# Nanobody variants against a DUF1330 domain-containing protein

The target was a DUF1330 domain-containing protein from the Terrabacteria group, possibly a single domain of it.

Target sequence: MTIYALNLFDIADRDEYLAYSKRSPAEVGKHGGRVVALGQFNDSITGDIEPRKVLILVEWDSREAFDSYRDDPELADLHAHRENGSSSYIWHLFDRLDDLRPLLKIQ

Starting nanobody: EVQLVESGGGLVKPGGSLRLSCAASGPPLSRFLMAWFRQAPGKEREFVSAITRGGSTNYADSVKGRFTISRDNAKNSLYLQMNSLRAEDTAVYYCAASHVDFLSDWEYYYDYWGQGTLVTVSS

Backbone model:
Amino acid sequence: MTIYALNLFDIADRDEYLAYSKRSPAEVGKHGGRVVALGQFNDSITGDIEPRKVLILVEWDSREAFDSYRDDPELADLHAHRENGSSSYIWHLFDRLDDLRPLLKIQ
Amino acid sequence: EVQLVESGGGLVKPGGSLRLSCAASGPPLSRFLMAWFRQAPGKEREFVSAITRGGSTNYADSVKGRFTISRDNAKNSLYLQMNSLRAEDTAVYYCAASHVDFLSDWEYYYDYWGQGTLVTVSS
């Protein structure tokens, strides 16, 4: 089942995050994912979550694909660059839907 | 890993036209953001054009209105139609593929590259 991984964070160390961002799209791709959106914070309209300055949305072929990326021991240094380069990190997973019928319980 | 092979380069007079092709093997092109870059002798490699999986495109200002990027997922091929060619278009042209799926001219996002095809625009 295809999923979205929402990434909301601040850049804490530019050189570390650059090192991550140079490699991560290829490694994401090799594990069955793809970055589908990048965003820079604009404004908070409503909500009870502290704003983060960076949005990255990743689509994964499956939960297992995401887990393989997260848990790959060959990528330990890459994940360290992400952790050292970022702060206030939110990482949430969502099932991809074609429409809202499942959530609205319409058949 | 996708492998990319460009073809269609050659010698052409100013004002002429040329169509470059890029054939893929391995994973299908439909999985990637695709782009053309070029490198003239003694210069850094520069962005020419990109096309997303959904067909959105962008172009370097120097080629806008003269070059057209397109893809044919059924033929697993990327194309660059080059019209109104100028001497400054002389370069090796590279096909590139990326795992991101938004338009970008930043070459660090492109992980797979062809060998290049030479385009020479000369009288």

The site had two parts. Target L18, S21, K22, P25, A26, G29 and K30 formed a helical surface, while target G33 through L38, together with E59, lay in strands. Residues are numbered sequentially along each chain, without an antibody numbering scheme.

Nothing was measured in the laboratory: all structures and effects on binding were computed. Each step made one or more replacements in the best design so far and was compared with it.

## Step 1: H99Y + F102V + Y108D

These replacements fell in the nanobody's CDR3, whose original contacts were unknown because the starting design could not be placed reliably on the target. Together they were predicted to strengthen binding and were carried forward.

Y99 lay against target G29 and formed a backbone hydrogen bond with target V35. V102 packed against target A37 and L38, while D108 only grazed target K22. The smaller valine may have fitted the strand better than phenylalanine, but its effect was not isolated.

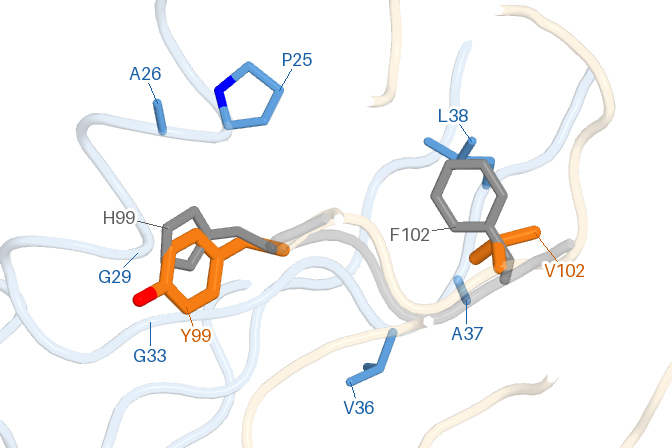
H99Y and F102V are shown near target P25, G29, A37 and L38, with old side chains gray, new ones orange and target residues blue. Dashes in these pictures mark polar contacts in a single prediction; a bond that most other predictions lack is treated as absent in the text.

## Step 2: Y99H + D111A

Y99 had contacted target G29 and V35, and D111, later in CDR3, had rested on target A26. The pair was predicted to strengthen binding, and this variant became the best design so far.

H99 kept the tyrosine's contacts and added target P25, while A111 stayed on target A26. Binder D108 and Y109 settled against target K22 and P25, respectively, although binder E1 lost a salt bridge to target K30. Alanine plausibly suited a small nonpolar neighbor better than aspartate did, but the restored histidine may also have contributed.

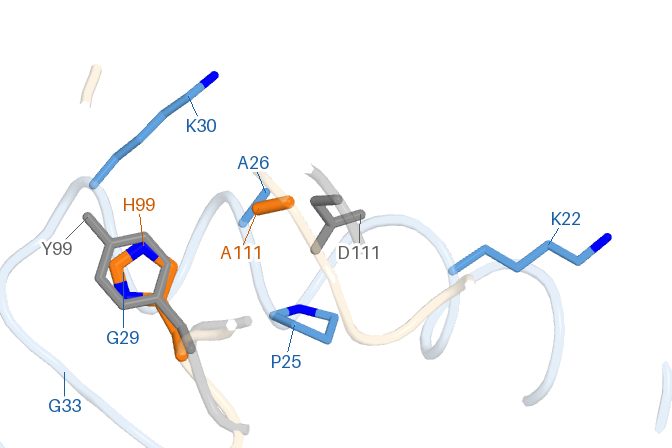
Y99H and D111A are shown with target P25, A26, G29 and K30.

## Step 3: D108E

D108 had packed against target K22. Lengthening it to glutamate was predicted to leave binding about the same, so aspartate stayed. E108 made the same contact, suggesting that extra reach offered an acidic side chain little here.

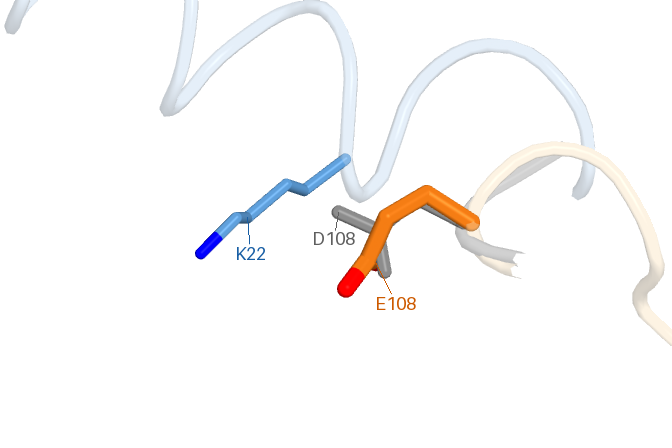
D108E is shown beside target K22.

## Step 4: D108Y

The same aspartate on target K22 was returned to the starting tyrosine. This replacement was predicted to strengthen binding and was kept. Y108 also lay against target K22, and its ring probably covered the hydrocarbon part of the lysine better than either acid could.

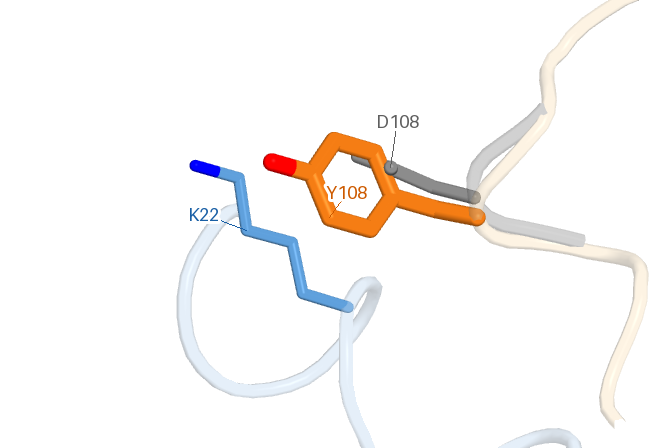
D108Y is shown beside target K22.

## Step 5: R53K + Y109N

R53, in CDR2, had formed a salt bridge with target E59 and leaned on target R34 despite their like charges. Y109, in CDR3, had spanned target P25 and L38. Replacing both was predicted to weaken binding greatly, and neither change was kept.

K53 made no lasting contact, and N109 only brushed target P25. Lysine retained the charge but may have lacked arginine's reach and flat guanidinium group. Loss of the tyrosine ring could equally explain the result.

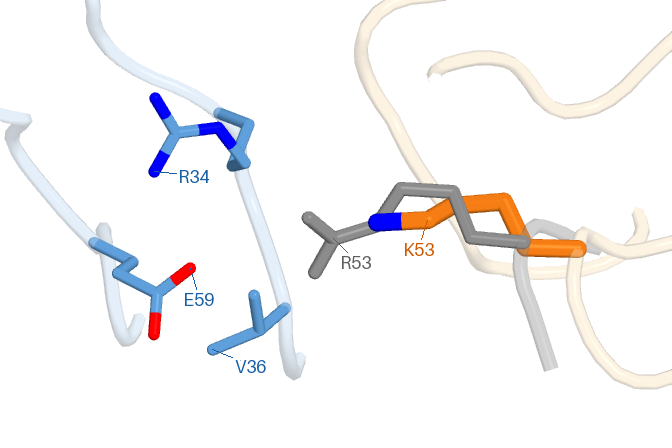
R53K is shown with target R34, V36 and E59.

## Step 6: R53D + Y109I

Here an acid replaced the arginine that met target R34 and E59, and isoleucine replaced the tyrosine on target P25 and L38. Predicted binding weakened sharply, so the variant was set aside.

D53 scarcely reached target R34, and I109 scarcely reached target P25. Binder R31 picked up contacts with target R34 and a salt bridge to target E59, apparently without making up for the losses.

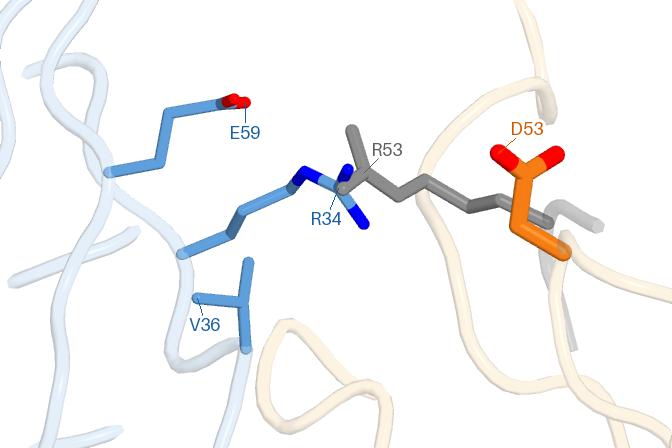
R53D is shown with target R34, V36 and E59.

## Step 7: Y108E + Y109M

Y108 had covered target K22, and Y109 target P25 and L38. Exchanging both tyrosines was predicted to weaken binding substantially, and the best design so far stood.

E108 and M109 made only glancing contact with target K22 and L38, respectively. Binder W106 also left target L18 and S21, and A111 left target A26. The rings may therefore have helped hold the surrounding loop against the helix.

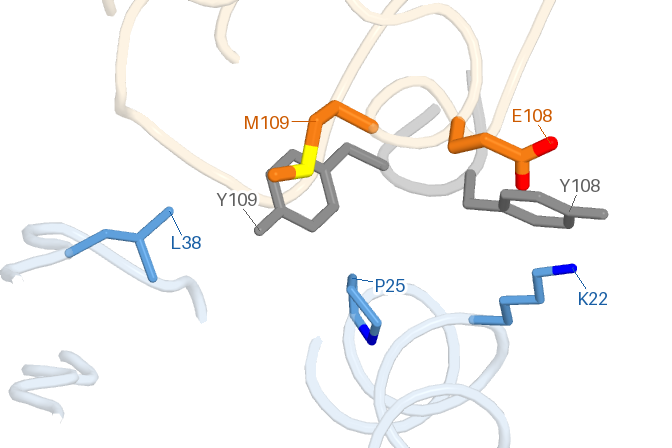
Y108E and Y109M are shown with target K22, P25 and L38.

## Step 8: V102R + W106Y + Y108I

Within CDR3, V102 had contacted target A37 and L38, W106 target L18 and S21, and Y108 target K22. The combination was predicted to weaken binding severely and was dropped.

No reliable pose emerged, so contacts could not explain the result. A long, charged arginine may have fitted poorly in valine's nonpolar position, though both aromatic replacements also reduced the surface available for packing.

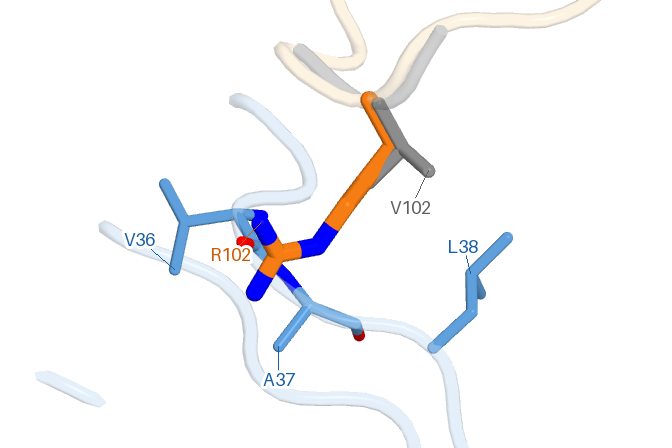
V102R is laid onto the earlier design's pose beside target V36, A37 and L38.

## Step 9: V100K + Y108R

V100, in CDR3, had sat between helix and strand on target P25 and V35, while Y108 had met target K22. A large weakening of binding was predicted, and the pair was discarded.

This variant could not be placed with confidence. Burying lysine between nonpolar residues and putting arginine beside a target lysine were both plausible costs.

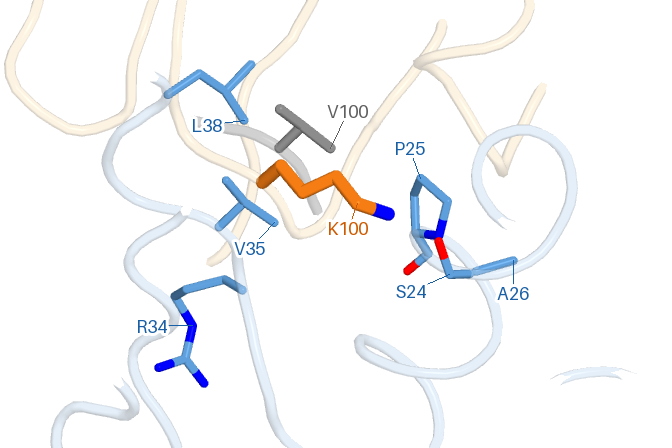
V100K is laid onto the earlier design's pose near target P25, V35 and L38.

## Step 10: V100D + D101R

V100 had touched target P25 and V35, and its neighbor D101 had made a backbone-to-backbone hydrogen bond with target V35. These replacements were predicted to weaken binding greatly and were not retained.

D100 hydrogen-bonded to the backbone of target V35 but left target P25. R101 kept its backbone bond and lay on target R34 and V36, bringing positive charges together. Binder R53 lost its salt bridge to target E59, and H99 its backbone bond to target V35. Both charge repulsion and poorer nonpolar packing may have contributed.

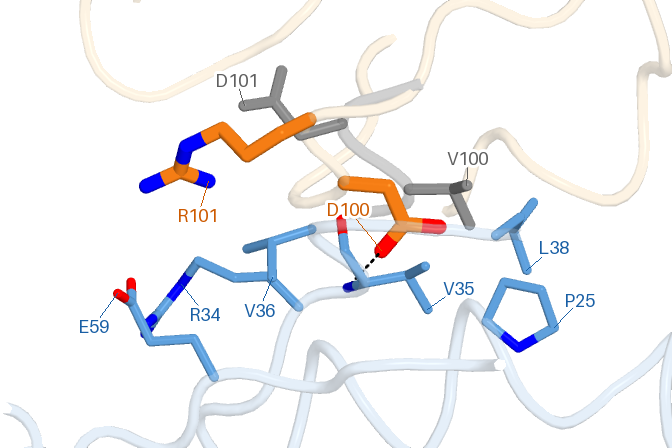
V100D and D101R are shown with target P25, R34, V35, V36 and E59.

## Step 11: H99S + V100Y + V102L

H99 had contacted target P25, G29 and the V35 backbone, V100 target P25 and V35, and V102 target A37 and L38. Binding was predicted to weaken markedly, leaving the best design so far unchanged.

S99 made only faint contacts and lacked the backbone bond. Y100 additionally reached target V28, L102 traded target A37 for V35, and binder Y109 lost target L38. The bulkier side chains may have shifted the loop while serine left a gap.

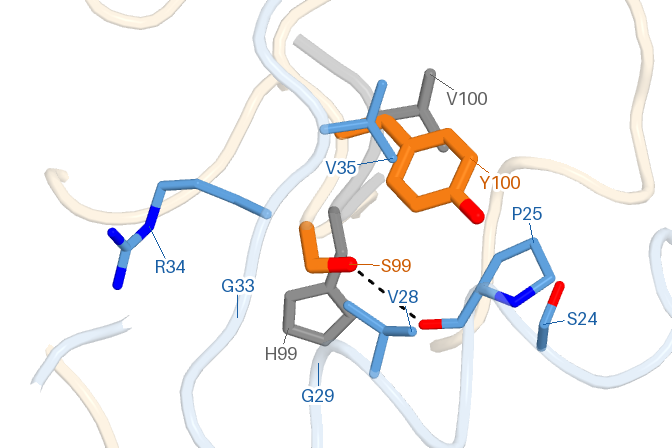
H99S and V100Y are shown with target P25, V28, G29 and V35.

## Step 12: R31H + Y108Q

Binder R31, in CDR1, had no consistent target partner, whereas Y108 had rested on target K22. The variant was predicted to weaken binding considerably and was rejected.

H31 likewise found no steady partner. Q108 stayed on target K22 and hydrogen-bonded to target S21, but W106 lost target S21 and Y109 lost target P25. The added hydrogen bonding seemingly did not repay the lost packing, although an indirect effect of R31H remained possible.

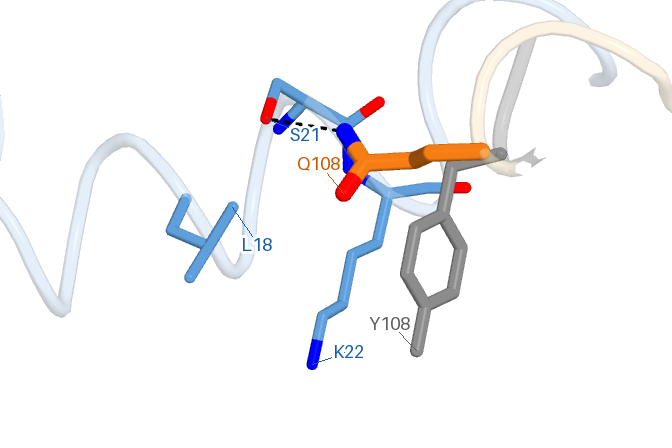
Y108Q is shown with target L18, S21 and K22.

## Step 13: Y108D + Y109F

Y108 had lain on target K22, and Y109 across target P25 and L38. This pair was predicted to weaken binding by a wide margin, so both tyrosines stayed.

D108 formed a salt bridge with target K22, but F109 held only target L38, and W106 lost target S21. Step 4 had already favored tyrosine over aspartate at 108, so the cost of removing the hydroxyl at 109 remained uncertain.

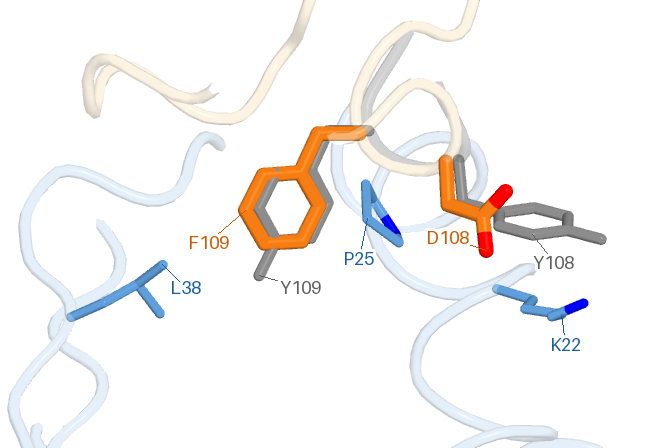
Y108D and Y109F are shown with target K22, P25 and L38.

## Step 14: W106A + A111F

W106 had covered target L18 and S21, and A111 had met target A26. Shrinking one while enlarging the other was predicted to weaken binding severely, and the variant was dropped.

It had no dependable pose to interpret. Alanine could not supply tryptophan's broad surface, and phenylalanine may have crowded the helix, but these possible causes were not separated.

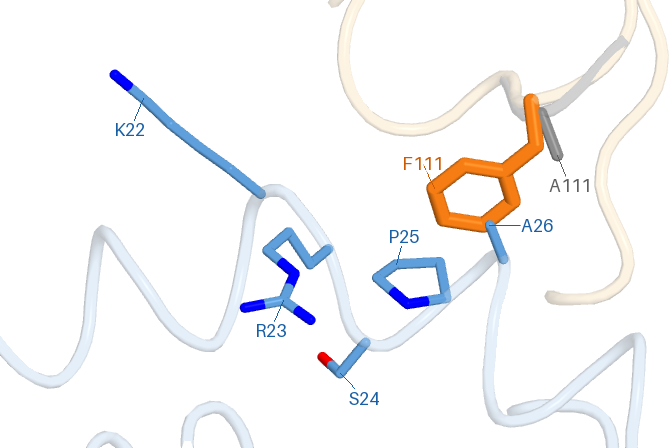
A111F is laid onto the earlier design's pose near target K22, P25 and A26.

## Step 15: H99W + V100N

H99 had touched target P25 and G29 and bonded to the target V35 backbone, while V100 had bridged target P25 and V35. The prediction was for much weaker binding, and neither replacement was kept.

W99 retained only target G29. N100 hydrogen-bonded to the target V35 backbone but lost target P25, as D100 had. Binder R53 lost its salt bridge, and V102 shifted from target L38 toward V35 and V36. A larger ring and a polar neighbor may have displaced the loop along the strand.

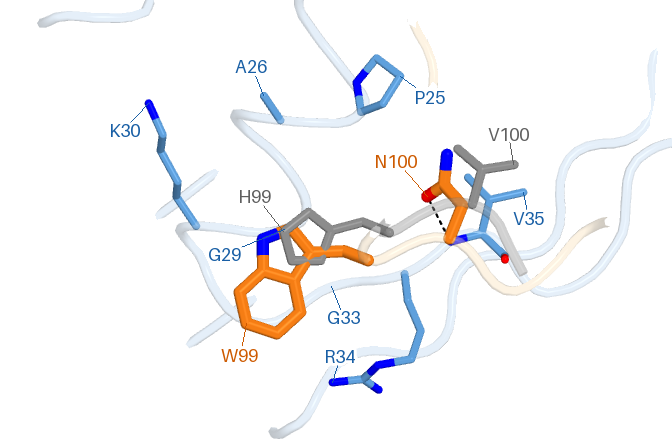
H99W and V100N are shown with target P25, G29 and V35.

## Step 16: Y109D

Y109, which had spanned target P25 and L38, was replaced alone. Aspartate was predicted to weaken binding greatly and was not adopted.

D109 just grazed target P25, and binder R53 lost its salt bridge to target E59. This isolated the importance of position 109, where a short, charged side chain probably could not cover the nonpolar patch.

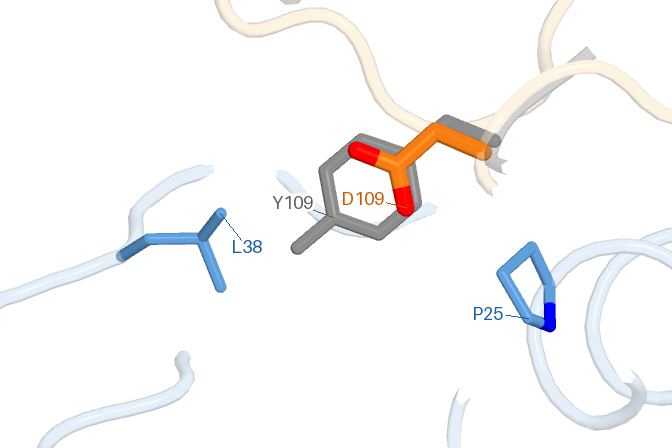
Y109D is shown with target P25 and L38.

## Step 17: R31S + V102F + A111N

Binder R31 had lacked a steady contact, V102 had packed against target A37 and L38, and A111 against target A26. Together the replacements were predicted to weaken binding sharply and were discarded.

Like the starting design, which also carried F102 and a polar residue at 111, this variant had no trustworthy pose. The parallel suggested a preference for small nonpolar residues at one or both positions.

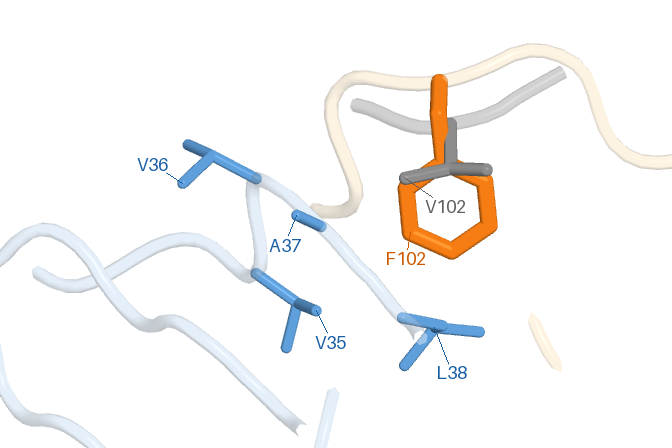
V102F is shown with target V35, V36, A37 and L38.

## Step 18: V100Y + Y108L

V100 had contacted target P25 and V35, and Y108 target K22. Predicted binding weakened substantially, and the variant was not carried forward.

Y100 kept valine's partners, and L108 lay against target S21 and K22. However, W106 lost target S21 and Y109 lost target P25, so the new side chains may have displaced their neighbors.

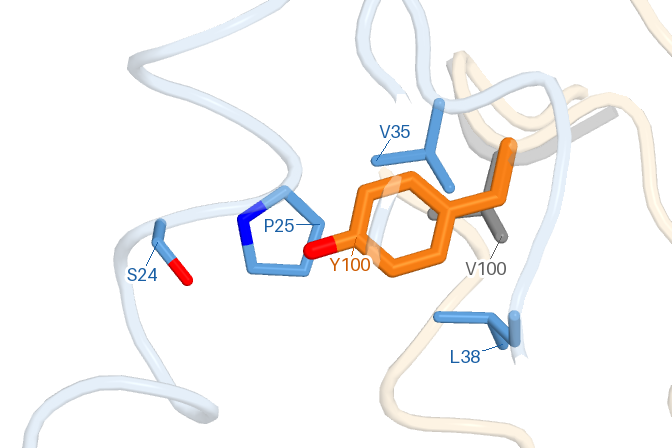
V100Y is shown with target S24, P25, V35 and L38.

## The best design and what the target favored

The best design overall came from step 4 and was predicted to bind far more strongly than the start, with a confidently modelled interface. Because positions 99 and 108 had reverted, it differed from the start only by F102V + D111A.

Final nanobody: EVQLVESGGGLVKPGGSLRLSCAASGPPLSRFLMAWFRQAPGKEREFVSAITRGGSTNYADSVKGRFTISRDNAKNSLYLQMNSLRAEDTAVYYCAASHVDVLSDWEYYYAYWGQGTLVTVSS

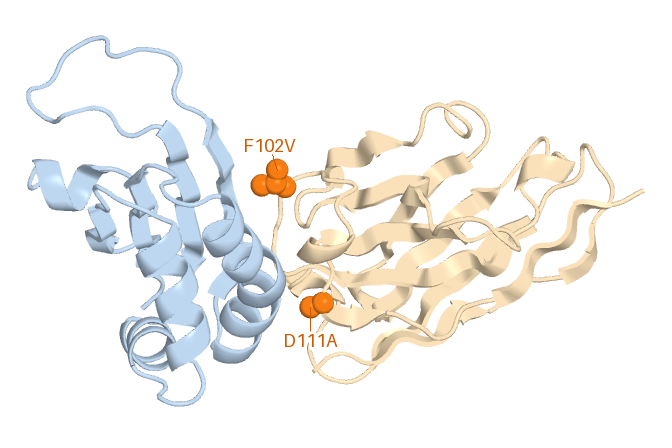
The final complex is shown with the target pale blue, the binder pale orange and the side chains that differ from the start as orange spheres.

The predictions favored a CDR3 that paired with the target strand and covered the adjacent helix. Binder H99 and D101 formed backbone hydrogen bonds with target V35, and the histidine also lay on target P25 and G29. Compact nonpolar residues suited three positions: V100 on target P25 and V35, V102 on target A37 and L38, and A111 on target A26.

Aromatic residues supplied the broader packing: W106 on target L18 and S21, Y108 on target K22, and Y109 on target P25 and L38. From CDR2, R53 lay against target R34 and formed a salt bridge with target E59. Only the preferences at 108 and 109 were tested by single replacements; the rest were inferred from combinations.

The predictions disfavored variants that put bulky, polar or charged side chains at 100, 102 or 111, removed the rings at 106, 108 or 109, replaced R53, or added a positive charge beside target R34. They favored preserving the packing around target P25 over trading it for a new hydrogen bond or salt bridge.